# Tuning a minibinder against the flagellar assembly factor FliW

The target was the flagellar assembly factor FliW from Syntrophobacteraceae, possibly one domain of the protein.

Target sequence: MQIQTSRFGLLNLEETTFICFPWGIPGFENLKRYVLLQHRDGPFQWLQAVDDPDVAFVVCPPEVVGVLYRIGSDQGKPIRVEKAEDLAVFVLVSFDRAGKNIRAHLRSPLLVNAATREGYQWILDAEDLPKVTVPAPQKEPGKTSTP

Starting 94-residue minibinder: QSILDMDYSQVVKVEIDFYDKDGNFLGSVEKPRKPNQSITKLLGEAYADVELDEPPSSQTQRFYFKDGSILEMNPTGEKIIIRYYDKDGNPILQ

Modelled complex:
């Protein structure tokens, strides 16, 4: 399928690579179909709207911006996640006009089910903020410790 | 140079320094890049290899390029401070 983009021109992509956002992304609710485009082998990708050449978001995995999301099974239910390994998380990032600083939108990540190819934007509230942490190795709980 | 336009195929290793809530150094990890390894997988393996005495509150990531240049990223909440150094160790202005 041919996809018109303002940044990359005309692209030939398979529809099997599309991600459906059944509720859209807030502010762009009428745009349902997106594709992830990688540029220069980097950790930043463009989430390009299939149906609007001018709408694309820069995203990256949480580890690129130094965070980890603790996500319970309830958060995967809207996109029908059955296996934890199928859930992918992307952080939206923006750049100032000079391109010198990154703002990571940590309170509104995208959750994507790799199996169903469905996604939604999770808007974190104050009770969710402790679920966003700096990645660290998980130590075994003290249940096996010696007295 | 925009970090979107950098050639990440030239990254050869990552270093991550970790700090507590008061800014005290907790530890670091250095992870060389495997052939054909994505940046995301390299970072994930680095995080898995580090051992810290307490949970960190912040970090500094350094991406080392083949030509000797370094990209440094320092997240402070939602703002990420970026510093870039050339092969001679000179900072490149933001």
């Amino acid at each position: 399928m041919q996809i018109q983009t303002s940044r990359f021109g005309l692209l030939n992509l398979e529809e099997t690579t599309f991600i459906c956002f059944p509720w859209g992304i807030p502010g762009f609710e009428n745009l349902k179909r997106y594709v992830l485009l990688q540029h220069r082998d980097g950790p930043f990708q463009w989430l390009q709207a299939v149906d609007d050449p001018d709408v694309a978001f820069v995203v990256c995995p949480p580890e690129v911006v130094g965070v980890l999301y603790r996500i319970g099974s309830d958060q995967g239910k809207p996109i029908r996640v059955e296996k934890a390994e199928d859930l992918a998380v992307f952080v939206l990032v923006s750049f100032d006009r000079a391109g010198k600083n990154i703002r990571a939108h940590l309170r509104s990540p995208l959750l994507v089910n790799a199996a169903t190819r469905e996604g939604y934007q999770w808007i974190l509230d104050a009770e969710d903020l402790p679920k966003v942490t700096v990645p660290a190795p998980q130590k075994e709980p003290g249940k096996t410790s010696t007295p | 140079q925009s970090i979107l336009d950098m050639d990440y195929s030239q990254v050869v290793k990552v270093e991550i320094d970790f700090y507590d809530k008061d800014g005290n150094f907790l530890g670091s990890v250095e992870k060389p890049r495997k052939p054909n390894q994505s940046i995301t997988k390299l970072l994930g393996e680095a995080y898995a290899d580090v051992e810290l005495d307490e949970p960190p509150s912040s970090q500094t990531q350094r991406f080392y390029f083949k030509d000797g240049s370094i990209l440094e990223m320092n997240p402070t909440g939602e703002k990420i401070i970026i510093r870039y150094y050339d092969k001679d160790g000179n900072p490149i202005l933001q």

The site on FliW included a hydrophobic patch (F44, W46, V58, F95), the H39–P43 loop, a short helix at E63–V65, the strand around I102 and a loop near P135. Binding outcomes were inferred from computed structures, and nothing was measured experimentally.

Each mutant was built on the template, the best design so far, and compared with it. Below, target residues are labelled FliW, and unlabelled residues belong to the binder.

## 1. L4W/M6L/F18E/E51R

L4W/M6L/F18E/E51R was predicted to diminish binding. In the N-terminal loop, W4 kept leucine's hydrophobic partners and added FliW H39, while position 6 stayed peripheral. E18 and R51 lost faint contacts with FliW P135 and P137, and the pose shifted. No single cause stood out.

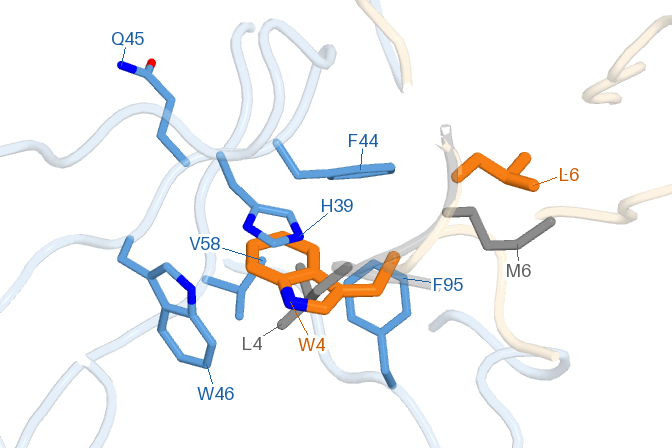
L4W/M6L near FliW H39, F44, W46 and F95, with old side chains gray, new ones orange and target residues blue. Only one of the repeated predictions is pictured each time, with dashes for its possible hydrogen bonds; only those that persist from model to model count as bonds in the text.

## 2. S57L/K79Y

S57L/K79Y was predicted to boost binding and became the template. On strand 5, K79 had only grazed the target, whereas Y79 lay against FliW R103 and H105, plausibly because a ring offers a broader packing surface. Position 57 still just brushed FliW V134. The pose shifted, with the backbones of E78 and I80 now pairing with FliW L106 and A104 instead of FliW A104 and I102.

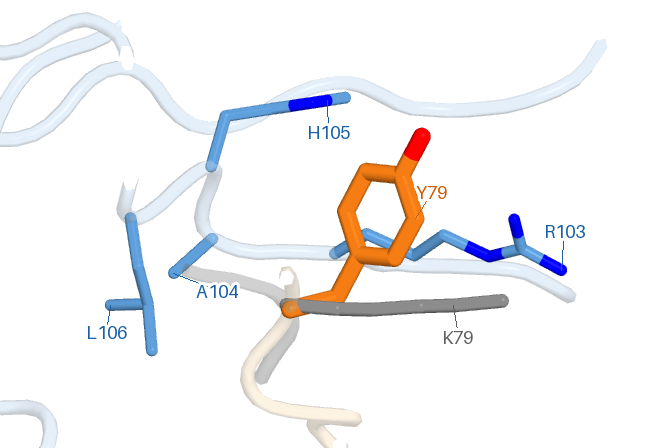
K79Y near FliW R103 and H105, with the old binder laid onto the new pose.

## 3. T40V/D53S/Q61L/M73F

Predicted binding diminished with T40V/D53S/Q61L/M73F. On strand 3, Q61 had hydrogen-bonded to the backbone of FliW E63 and V64, which a leucine side chain cannot do. In the shifted pose, F73 met FliW F44 instead of FliW V65, and V40 traded FliW E63 for FliW P61. Position 53 stayed off the interface.

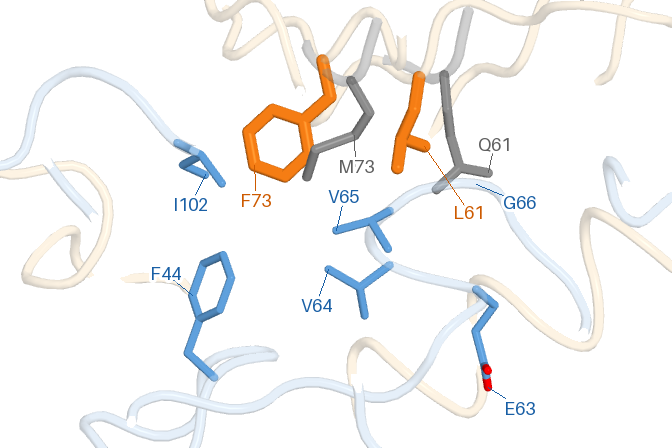
Q61L/M73F near FliW F44, E63, V64 and V65.

## 4. I3V/S58Y

The I3V/S58Y mutant was predicted to diminish binding. V3 kept the N-terminal loop's contacts with FliW F44, F95 and I102, though perhaps less snugly. Y58 on strand 3 hardly reached the target, and its neighbour Q59 lost a hydrogen bond to the FliW G66 backbone.

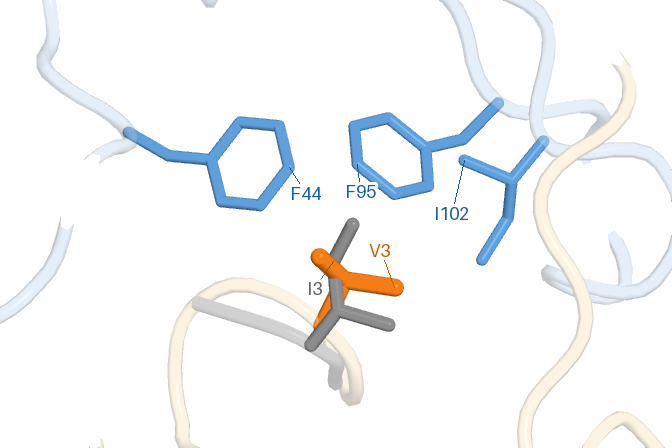
I3V beside FliW F44, F95 and I102.

## 5. Y8M/Q61H/M73L/I82F

Y8M/Q61H/M73L/I82F was predicted to diminish binding sharply. Y8 had rested on FliW G42–F44, Q61 and M73 had engaged the FliW helix, and I82 had paired with FliW I102. The new complex could not be modelled reliably, so the damage could not be traced to any one change.

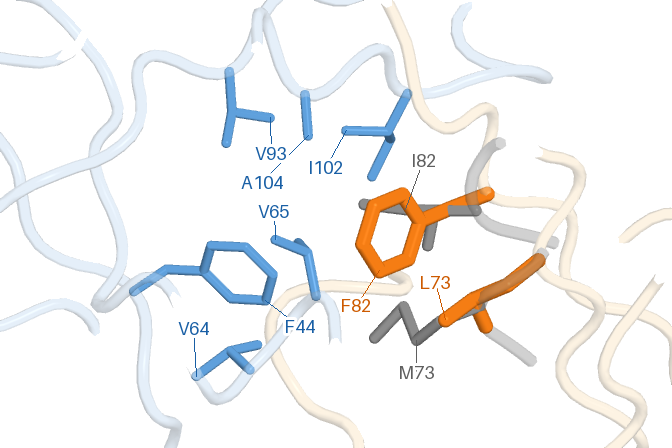
M73L/I82F near FliW F44, V64, V65 and I102.

## 6. Y8M/I80W

With Y8M/I80W, predicted binding was greatly diminished. Methionine removed the ring that had covered FliW G42–F44, and tryptophan may have been too large for the place I80 occupied among FliW V65, A104 and L106. Both explanations were tentative, as no dependable pose emerged.

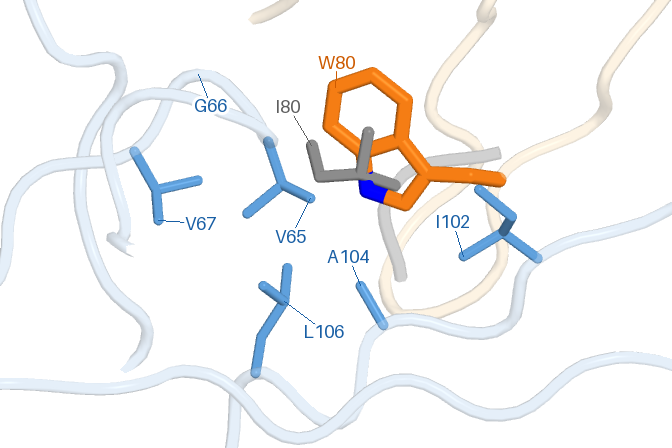
I80W near FliW V65, I102, A104 and L106.

## 7. F18A/A48Y/Q59Y/I80F

F18A/A48Y/Q59Y/I80F was predicted to diminish binding severely. F80 still touched FliW V65, but its backbone partner switched from FliW A104 to FliW I102. A18 lost FliW V134, and Y59 exchanged the hydrogen bond to FliW G66 for one to FliW P135. New packing between Y48 on the helix and FliW Q138 apparently did not compensate.

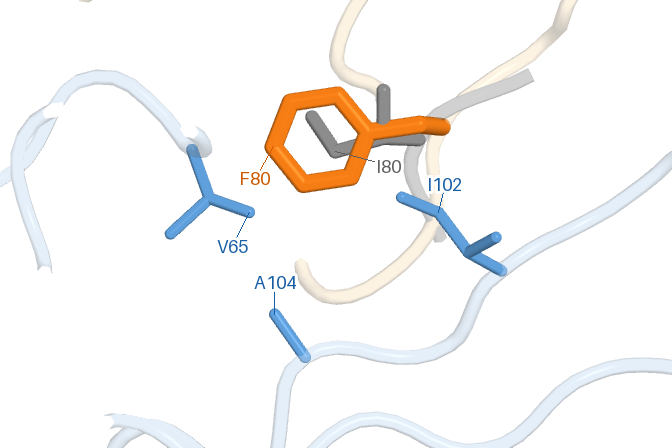
I80F near FliW V65, I102 and A104, with the old binder overlaid on the new pose.

## 8. E78Q/I82N

Together, E78Q/I82N diminished predicted binding. Neutralizing E78, in the loop before strand 5, removed its salt bridge with FliW R107. In a shifted pose, N82 hydrogen-bonded to the FliW K100 backbone but gave up packing and pairing with FliW I102, a nonpolar partner probably ill suited to an amide.

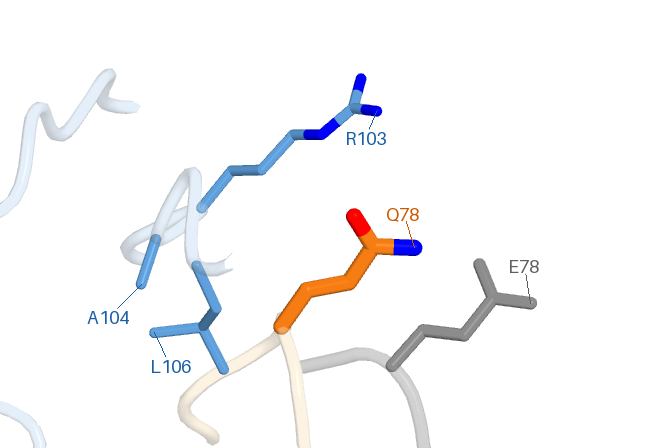
E78Q near FliW R103, A104 and L106, with the old binder superposed on the new pose.

## 9. S2H/Q61K/P75I/I80V

S2H/Q61K/P75I/I80V was predicted to boost binding and was carried forward as the template. Previously idle positions joined the interface: H2 rested against FliW F95 and G99, and I75 on strand 4 against FliW V65. K61, a hydrogen-bond donor like glutamine, kept the bonds to the backbone of FliW E63 and V64.

The pose moved, so that V80 paired with FliW I102 and E78 formed its salt bridge with FliW R103. D5 and R33 gained salt bridges with FliW R7 and D41, respectively. The added packing and charge pairing probably helped, but no change was tested alone.

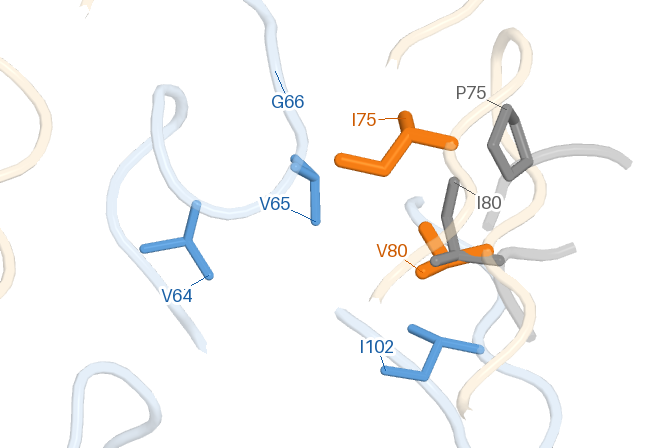
P75I/I80V near FliW V65 and I102, with the old binder laid onto the new pose.

## 10. H2N/Y47W/L52Q/E78G

H2N/Y47W/L52Q/E78G was predicted to diminish binding greatly. G78 kept its backbone bond to FliW A104 but had no side chain for FliW R103 or L106. N2 let go of FliW F95 and G99, W47 of FliW E63 and P135, and Q52 of FliW A136 and P137. The pose shifted, with losses spread across the site.

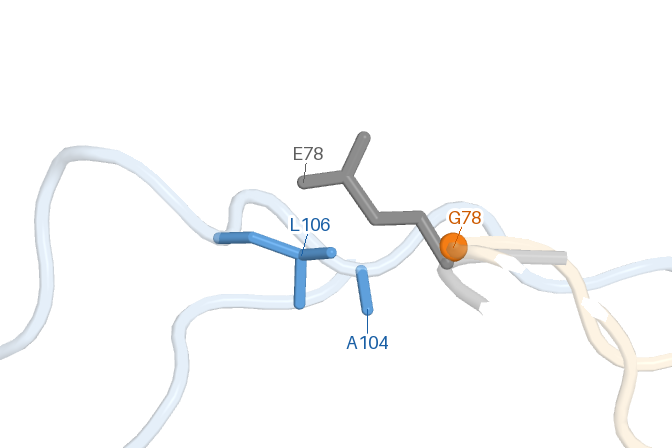
E78G near FliW A104 and L106, with the old binder overlaid on the new pose.

## 11. Q59V/M73Y

Predicted binding diminished steeply with Q59V/M73Y. On strand 3, valine could not reproduce the side-chain hydrogen bond from Q59 to the FliW G66 backbone. Y73, like methionine, only skimmed FliW F44 and V64, and I82 lost its pairing with FliW K100. These modest differences only partly explained so large a drop.

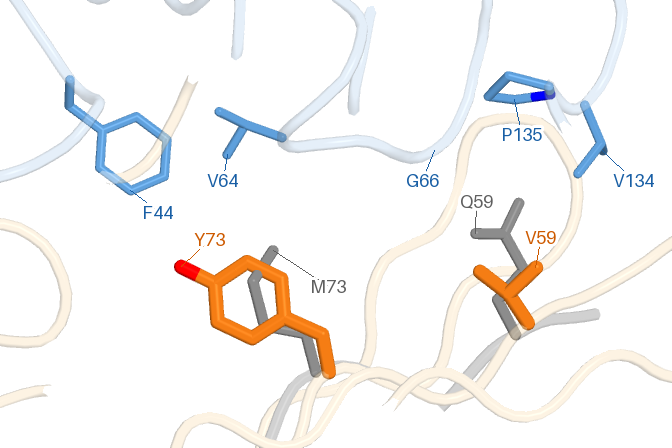
Q59V/M73Y near FliW F44, V64, G66 and V134.

## 12. D5N/R33E

D5N/R33E was predicted to diminish binding strongly. Both loop positions lost their salt bridges, although N5 found hydrogen bonds with FliW H39 and R40. E33 put a negative charge where arginine had paired with FliW D41, so repulsion may have contributed to the shifted pose.

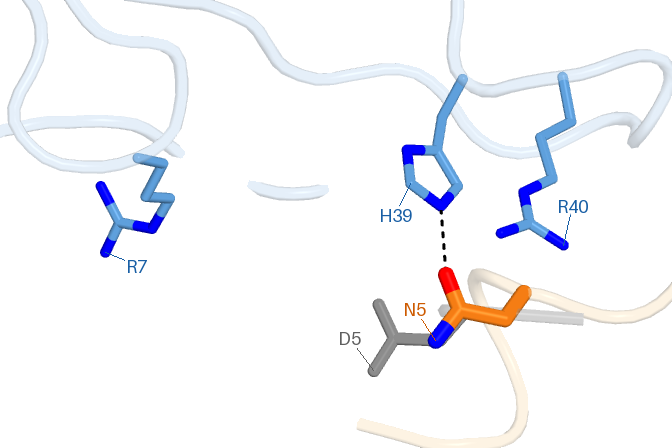
D5N near FliW R7, H39 and R40.

## 13. L4S/Y8L

For L4S/Y8L, the prediction was sharply diminished binding. L4 had nestled against FliW F44, W46, V58 and F95, a patch that small, polar serine would probably cover poorly. Y8L also removed the ring lying on FliW G42 and P43. The pose was too uncertain to reveal new contacts.

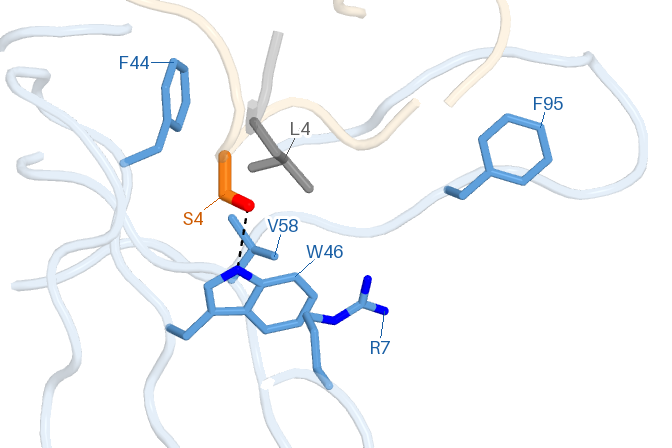
L4S near FliW F44, W46, V58 and F95.

## 14. I81N/I82V

I81N/I82V was predicted to boost binding, making it the new template. On strand 5, I81 had scarcely met the target, whereas N81 hydrogen-bonded to FliW N101, plausibly a better match of amide to amide. V82 preserved the backbone bond to FliW K100 and the packing on FliW K100 and I102. I3 also regained FliW I102.

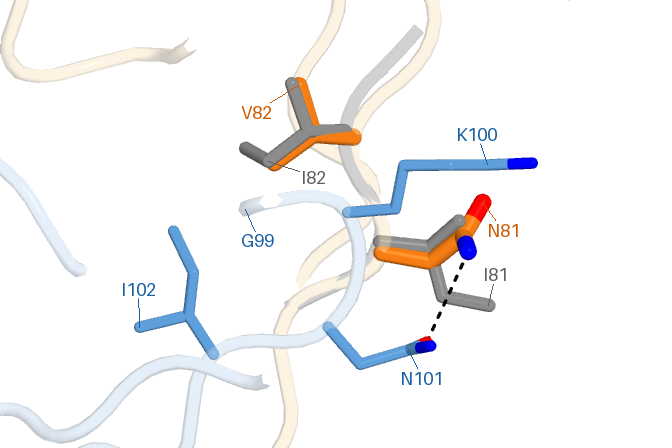
I81N/I82V beside FliW K100, N101 and I102.

## 15. L43W/E54R/K61I/N81L

L43W/E54R/K61I/N81L was predicted to diminish binding heavily. On the helix, W43 added packing on FliW P43 and a hydrogen bond to the FliW E63 backbone, while R54 made no lasting contact. Nonpolar I61 and L81 forfeited the hydrogen bonds to FliW E63, V64 and N101, which may have outweighed that gain.

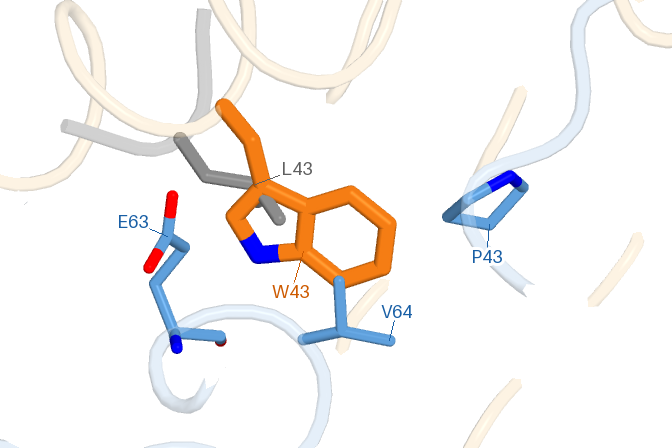
L43W beside FliW P43, E63 and V64.

## 16. E51D/P55N/K61E/M73E

Binding was predicted to diminish with E51D/P55N/K61E/M73E. E61 lost lysine's backbone hydrogen bonds, as expected for a carboxylate, and may have been repelled by FliW E63. E73 placed a charge near nonpolar FliW V64. In the loop, D51 moved from FliW K139 to FliW T144, and N55 lost FliW Q138.

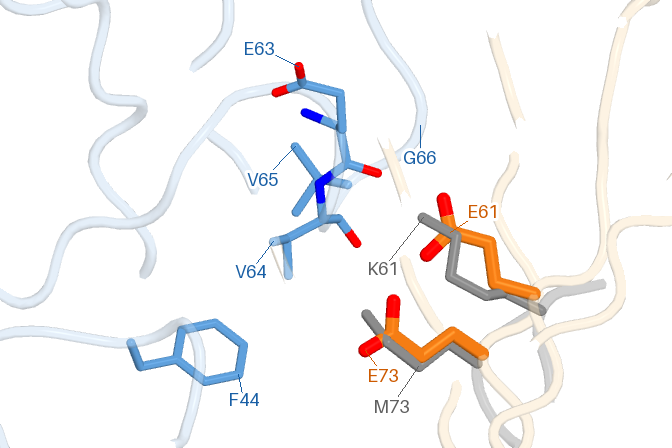
K61E/M73E near FliW F44 and E63–G66.

## 17. P55E/V82A

P55E/V82A left predicted binding essentially unchanged, and the template was retained. A82 kept its backbone bond to FliW K100 but no longer reached FliW I102. E55 left FliW Q138 for FliW T133 and V134, hydrogen-bonding to the latter's backbone. Gains and losses may have cancelled.

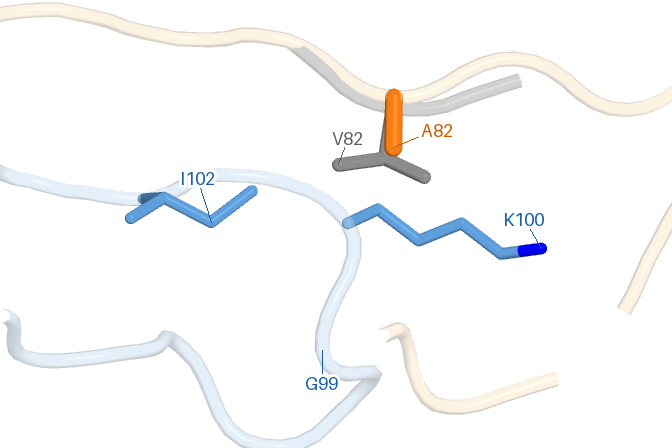
V82A beside FliW G99, K100 and I102.

## The best design

Mutant 14 was the best overall, with predicted binding far better than at the start. It carried S2H/S57L/Q61K/P75I/K79Y/I80V/I81N/I82V.

Final sequence: QHILDMDYSQVVKVEIDFYDKDGNFLGSVEKPRKPNQSITKLLGEAYADVELDEPPLSQTKRFYFKDGSILEMNITGEYVNVRYYDKDGNPILQ

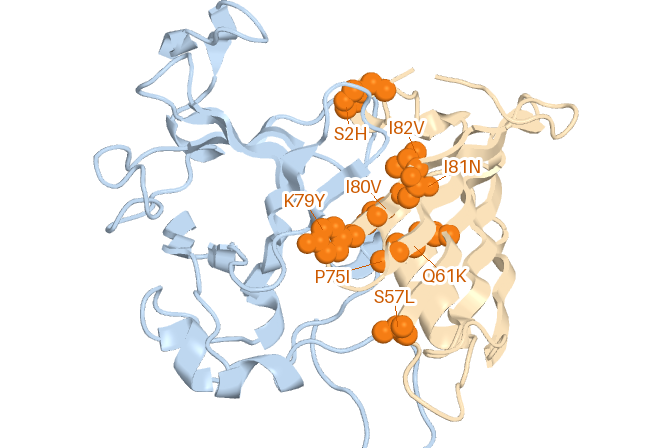
The final complex, with FliW pale blue, the binder pale orange and side chains that differ from the start as orange spheres.

## What FliW wants from a binder

Because changes always came in groups, preferences at single positions remained inferences. The predictions favored hydrophobic I3 and L4 on the patch around FliW F44 and F95, with H2 alongside and aromatic Y8 over FliW P43. At the FliW helix, they favored packing by L43, Y47 and I75, plus side chains that donate hydrogen bonds to the target backbone: glutamine at 59, and lysine or glutamine at 61.

Along the FliW strand, they favored backbone pairing supported by aromatic Y79, polar N81 and compact aliphatic residues at 80 and 82. Acidic E78 and basic R33 complemented FliW R103 and D41.

Features to avoid, seen only in mutants with weaker predicted binding, were aromatics at 80, serine or tryptophan at 4, loss of the ring at 8, nonpolar or acidic residues at 61, replacement of Q59 or M73, and removal or reversal of the charges at 5, 33 and 78.